Our target is YoeB, a bacterial endoribonuclease from the Terrabacteria group. Its sequence is: MSYYSVLIKNSAKSDLKKINKSHLKEQFLNVVETLKIDPYEPSQSFEKLQPKHLGRYSRRINHQHRVVYTVDDEKREVYIFSTWSHYE

The site is mostly helical, running from K13 to I37, with additions from a strand and nearby loops.

Our binder is a nanobody, numbered sequentially like the target, and it starts as: QVQLQESGGGLVQPGGSLRLSCAASGFKLSKHQMYWVRQAPEKGLEWVSTIREDGNTVYYKESVKGRFTVSRDNAKNTLYLQMNSLKPEDAAQYYCATATLGENGNVKDYRGQGTQVTVSS

Modelled complex:
Amino acid sequence: MSYYSVLIKNSAKSDLKKINKSHLKEQFLNVVETLKIDPYEPSQSFEKLQPKHLGRYSRRINHQHRVVYTVDDEKREVYIFSTWSHYE
Amino acid sequence: QVQLQESGGGLVQPGGSLRLSCAASGFKLSKHQMYWVRQAPEKGLEWVSTIREDGNTVYYKESVKGRFTVSRDNAKNTLYLQMNSLKPEDAAQYYCATATLGENGNVKDYRGQGTQVTVSS
């Protein structure tokens, strides 16, 4: 059992199919494992996204793509909403 | 083909030590975060320790800090768990694990068959 449960929201599932067929699979899985331990760990270009009151965070899987997620600290759950998007 | 094979378990007295090994094939340990989990009879899986892909950043469950040390040998593609000062509550089947991505976008754990650690009373 890990510290946090990581849940993949439907909005991210098509992105994960692309990741599964790409060279980014290992990077994505390393992000997931980090989220299970400490979703605020200062690695992988960790960032709290604007506007801050929405409680959204991102971590990079490469220069172009990020994992975007929210955290429920009371339930110890992380919800991944997007994995194939970036700031541009 | 991805495989994880744990070994090094056994019977030990309280206060004793064991070193578990996790031999990986079909992938490079140095590209993955690896973790140890354990399961006692009639209990769920319990996270024990994680080592980041860089090999330098390590996390431990509070109850094992100072007693357990995780390490990795990239040349042998093998993960280790050094367990010192063992207590009866550490008795469990120990597994090394990593995350995998399923066809439907599900993240799942991949783990070996485990190795048994028994601490005599």

Every structure and every effect on binding here is computed, not measured. Each variant is built on the best design so far, the incumbent, and compared with it.

We begin with A to L at position 99, in CDR3, and expect about the same affinity. The starting binder cannot be placed reliably on the target. Its new leucine rests against target V32 and E33, but that brings no clear advantage, so alanine stays.

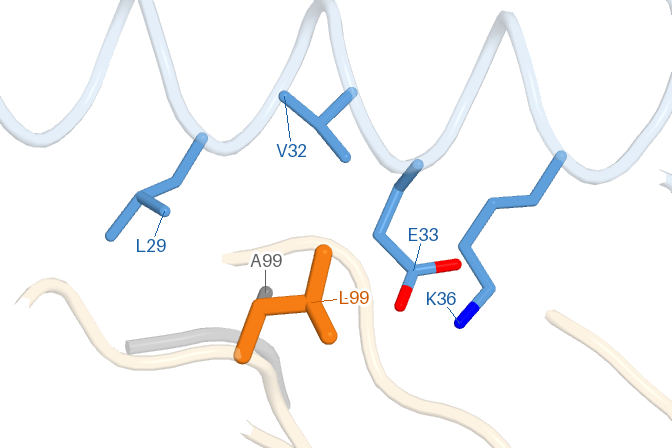
A to L at position 99, with the old side chain gray, the new one orange, and target L29, V32, E33 and K36 blue. These views use one predicted model apiece and draw its polar contacts as dashes; some don't hold up in repeat predictions, and the text doesn't count them.

Next come Q to P at position 33, in CDR1, and E to A at position 53, in CDR2. The computed outcome is strongly positive for binding. The binder now has a defined position, with the proline grazing target L29 and E33, and the alanine grazing target E26. Removing a negative charge near E26 may relieve repulsion, though we cannot credit either mutation alone. Both carry forward.

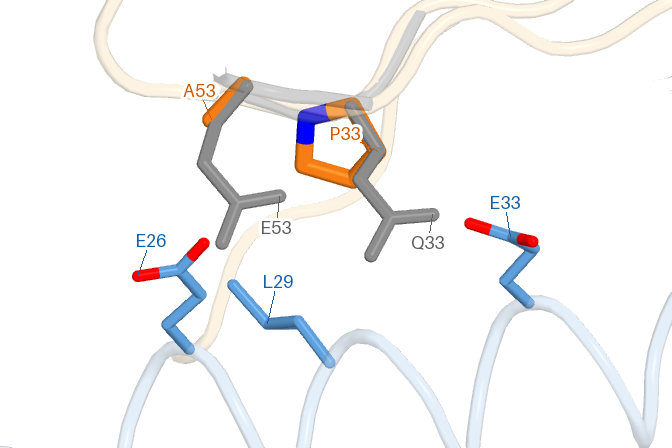
Q to P at position 33 and E to A at position 53 near target E26, L29 and E33, with the old binder overlaid on the new pose.

Now combine P to Y at position 33, R to L at 52, A to L at 99 and G to Y at 102. Predicted recognition is far poorer. In the incumbent, binder R52 bonds with target N30 and E33, and the backbone of binder G102 with target N20. The variant has no reliable placement, so we cannot identify a culprit.

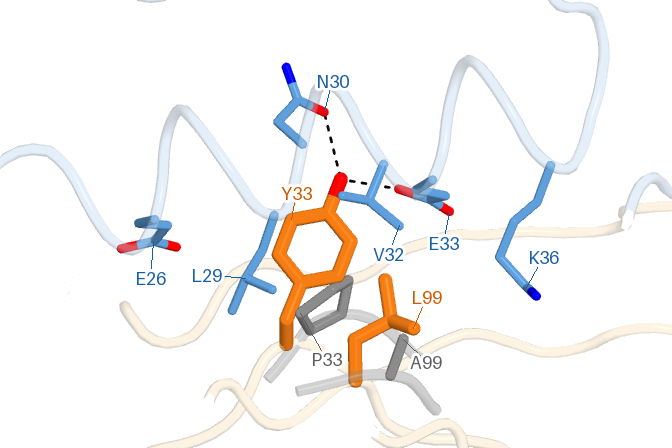
P to Y at position 33 and A to L at position 99, near target L29, V32 and E33.

After T to S at position 100, we expect a loss in affinity. Both side chains only brush target L29, so the contacts don't explain why losing a methyl group matters.

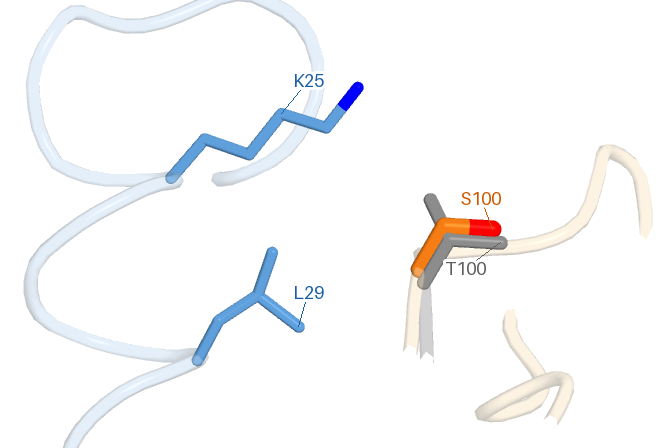
T to S at position 100, near target K25 and L29.

For R to K at position 52 with G to F at 105, the computed effect on binding is strongly negative. Lysine trades arginine's contacts for a hydrogen bond to target T34. Phenylalanine lies against target L16, K17 and N20, where glycine made only glancing contacts. Meanwhile binder G102 loses target N20, and binder L45 loses target Y3. The added bulk may shift the binder, but the two effects are entangled.

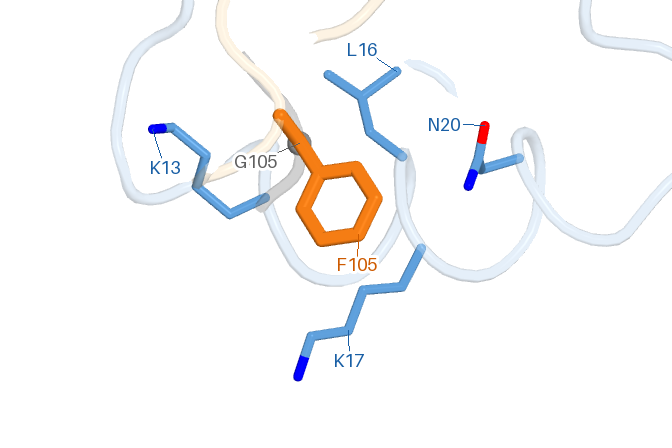
G to F at position 105, near target K13, L16, K17 and N20.

With A to Y at position 99, predicted recognition is far poorer. Alanine hardly reached the target, whereas tyrosine presses on target V32, E33 and K36 and hydrogen-bonds to the L29 backbone. Yet binder L45 and G102 lose their backbone hydrogen bonds, and binder Y35 leaves target K36. The ring probably wedges the surfaces apart.

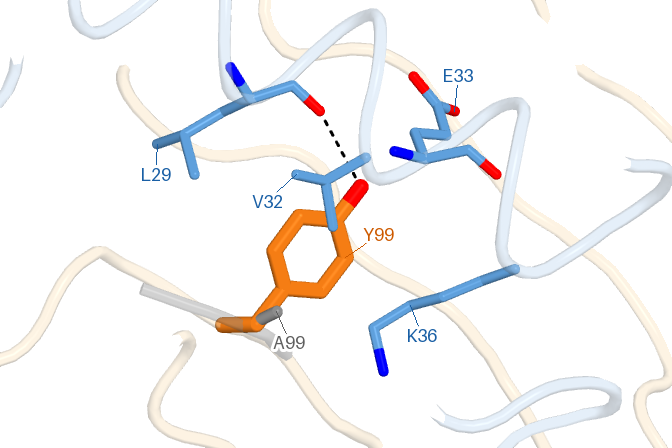
A to Y at position 99, near target L29, V32, E33 and K36.

After L to E at position 101 and G to I at 105, we expect a large loss in affinity. The leucine sat among target L16, I19, N20 and F28, and now the binder finds no settled position. A charge in that largely greasy patch is a plausible cause, though bulk at 105 could contribute.

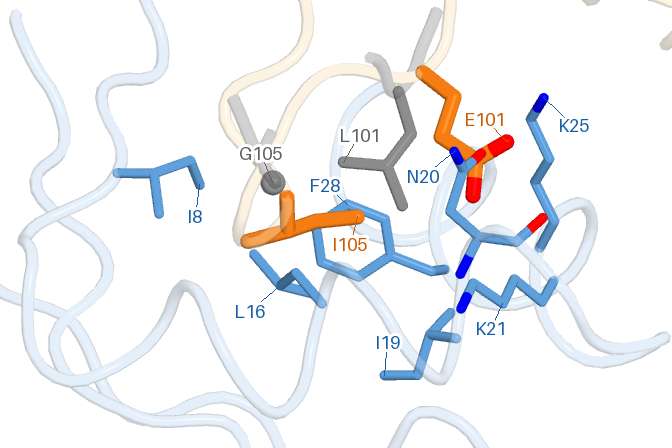
L to E at position 101 and G to I at position 105, overlaid on the earlier pose near target I8, L16, I19 and F28.

Take N to W at position 106 with V to Y at 107. The computed outcome is negative for binding. Asparagine hydrogen-bonded to target K13, which tryptophan merely skims. Tyrosine keeps valine's contacts with target I8 and V32 but exchanges F28 for V6. Either loss could matter.

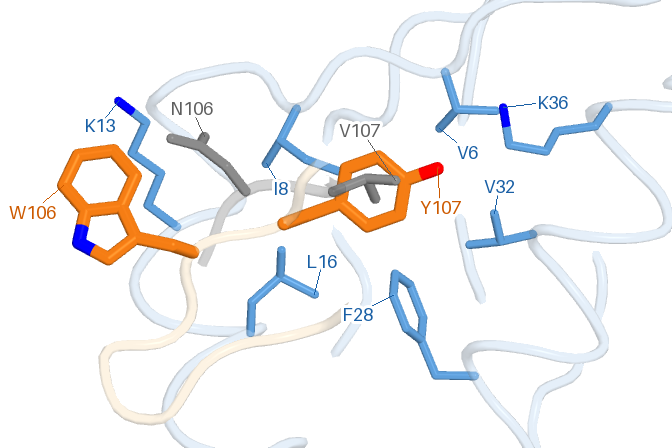
N to W at position 106 and V to Y at position 107, near target V6, I8, K13, F28 and V32.

With R to N at position 52, in CDR2, modelled recognition is far poorer. Arginine packed against target N30, hydrogen-bonded to it and formed a salt bridge with target E33. Asparagine scarcely reaches N30, apparently offering little in exchange.

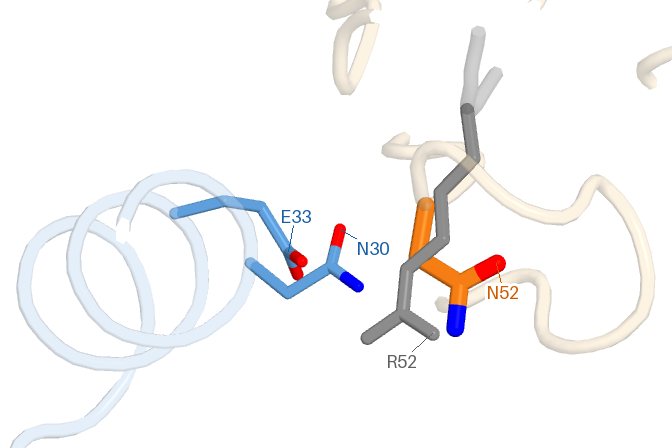
R to N at position 52, near target N30 and E33.

After Y to V at position 35 and L to D at 101, predicted affinity falls sharply. The binder gives up a ring that lay on target E33 and K36, along with the leucine in the hydrophobic patch, and can no longer be placed with confidence. Charge at 101 is again a suspect, and again not isolated.

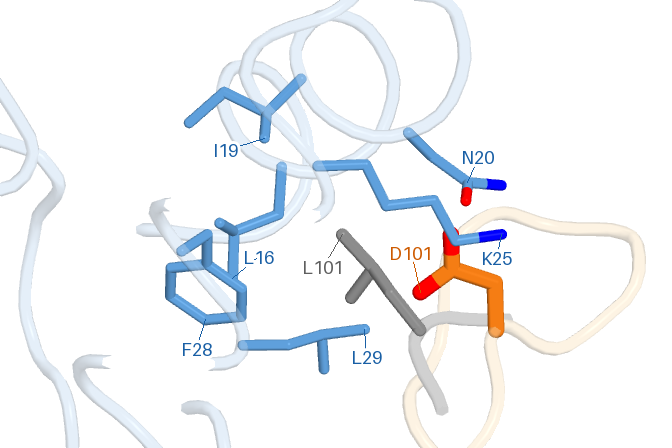
L to D at position 101, overlaid on the earlier pose near target L16, I19, N20 and F28.

D to E at position 109 computes as negative for binding. Both acids form a salt bridge with target K36. Glutamate adds a hydrogen bond to the backbone of target V6, but binder L45 loses its backbone bond to target Y3. Perhaps the longer side chain nudges the binder out of place.

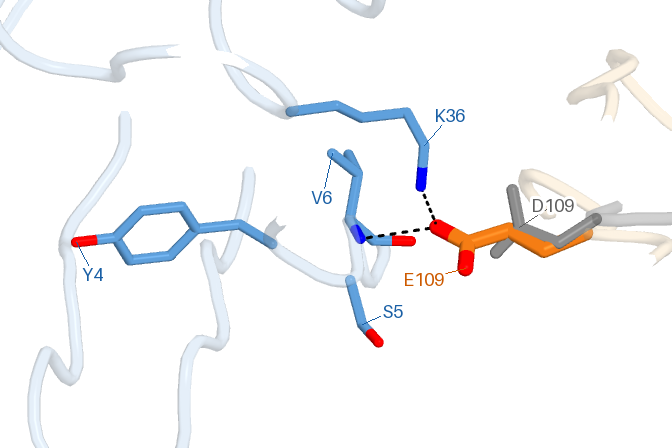
D to E at position 109, near target V6 and K36.

With R to L at position 52, this time alone, predicted recognition is better, and we have a new incumbent. Leucine gives up the hydrogen bond and salt bridge but still lies against target N30. Binder P33 settles onto target L29 and E33, and binder W47 onto target Y3, while binder V37 and L45 lose contacts with Y3. Asparagine brought those same gains, which suggests that nonpolar packing on N30 makes the difference.

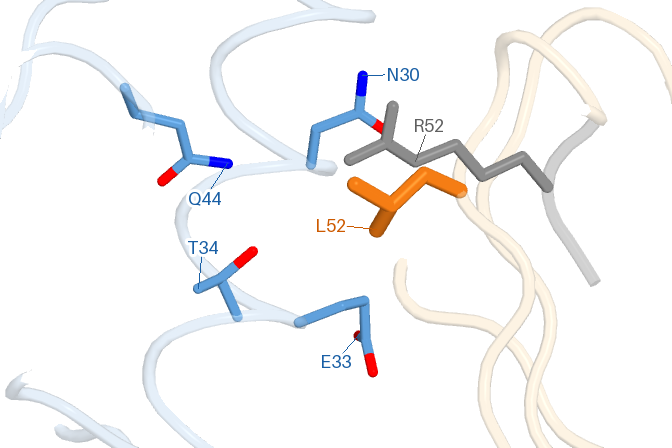
R to L at position 52, near target N30, E33, T34 and Q44.

After H to S at position 32, D to G at 54, T to K at 57 and G to E at 102, we expect a gain in affinity, and all four carry forward. Binder position 54, previously out of contact, makes a backbone hydrogen bond to target E26. Position 32 loses a faint contact with target L29, 57 still has no stable partner, and 102 loses its bond to target N20. Removing another acid near E26 is an attractive explanation, but untested alone.

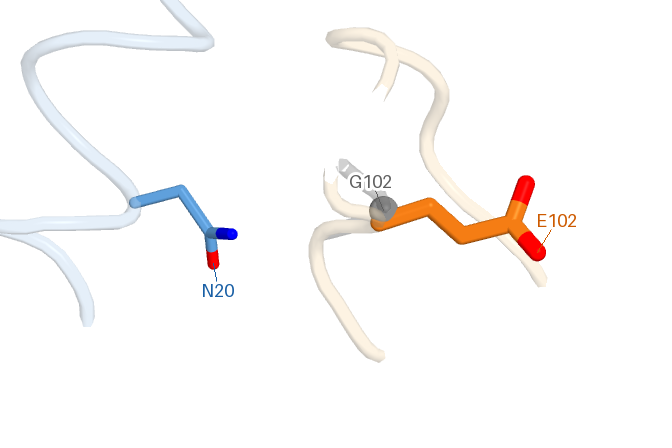
G to E at position 102, near target N20.

For L to N at position 52 with A to L at 99, the computed outcome is strongly negative for binding. Asparagine keeps the contact with target N30, and leucine leans more fully than alanine on target V32, E33 and K36. However, binder G54 and Y59 lose their hydrogen bonds to target E26 and E41, respectively. Either mutation might unseat CDR2.

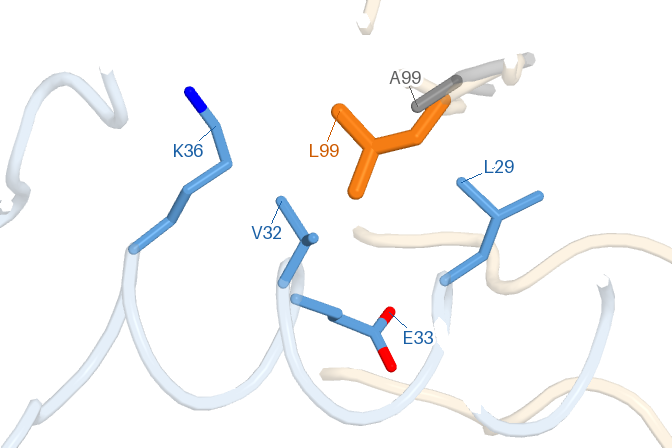
A to L at position 99, near target L29, V32, E33 and K36.

With T to V at position 100, predicted recognition is essentially intact. Both residues just skim target L29, so the hydroxyl seems dispensable. Given the serine result, a branched shape may be what counts. Threonine stays.

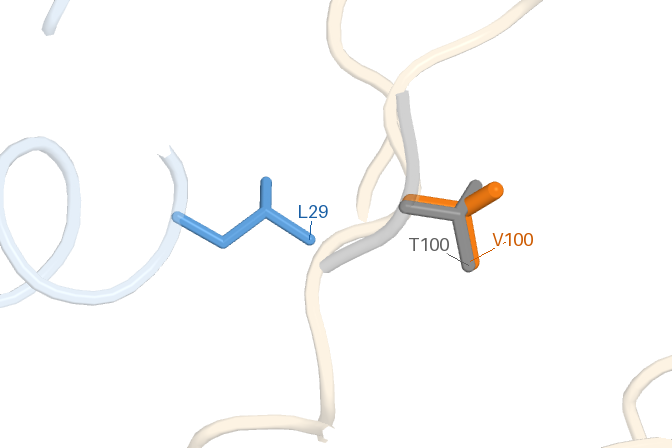
T to V at position 100, near target L29.

After Y to R at position 35 and L to I at 52, we expect a loss in affinity. Isoleucine meets target N30 as leucine did. Arginine replaces tyrosine's packing on target E33 with a salt bridge and hydrogen-bonds to target Y3, but also approaches the positive target K36. Repulsion may outweigh those gains, or isoleucine may fit less well.

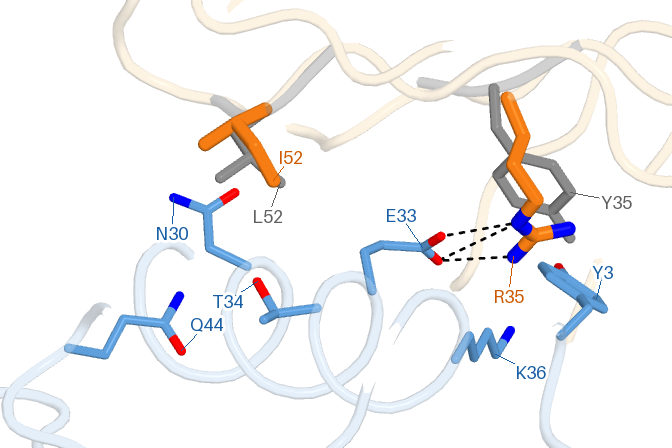
Y to R at position 35 and L to I at position 52, near target Y3, N30, E33 and K36.

The best design overall therefore carries S32, P33, L52, A53, G54, K57 and E102. It has a confidently modelled interface and is predicted to bind far better than the start: QVQLQESGGGLVQPGGSLRLSCAASGFKLSKSPMYWVRQAPEKGLEWVSTILAGGNKVYYKESVKGRFTVSRDNAKNTLYLQMNSLKPEDAAQYYCATATLEENGNVKDYRGQGTQVTVSS

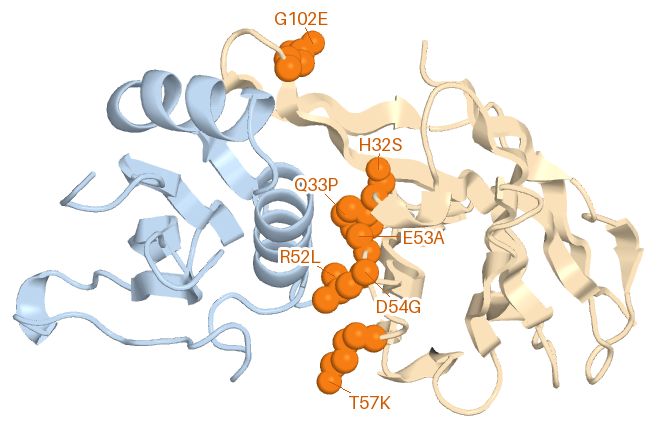
The whole complex, with the target pale blue, the binder pale orange and the mutated side chains as orange spheres.

So what does YoeB want? In CDR3, the predictions favor hydrophobic L101 and V107 around target F28, with polar N106 and acidic D109 meeting target K13 and K36. In CDR1, they favor P33 and aromatic Y35 against target E33. In CDR2, they favor leucine at 52 on target N30, and small, uncharged residues at 53 and 54 beside target E26. Binder W47, T50 and Y59 cover target I37, though none was varied.

They disfavor tyrosine at binder position 99, asparagine at 52, serine at 100 and a longer acid at 109. Less certainly, since these came in combinations, they disfavor acids at 101, arginine at 35 and added bulk from 105 to 107. On this surface, a larger side chain that gains contacts locally often costs others elsewhere.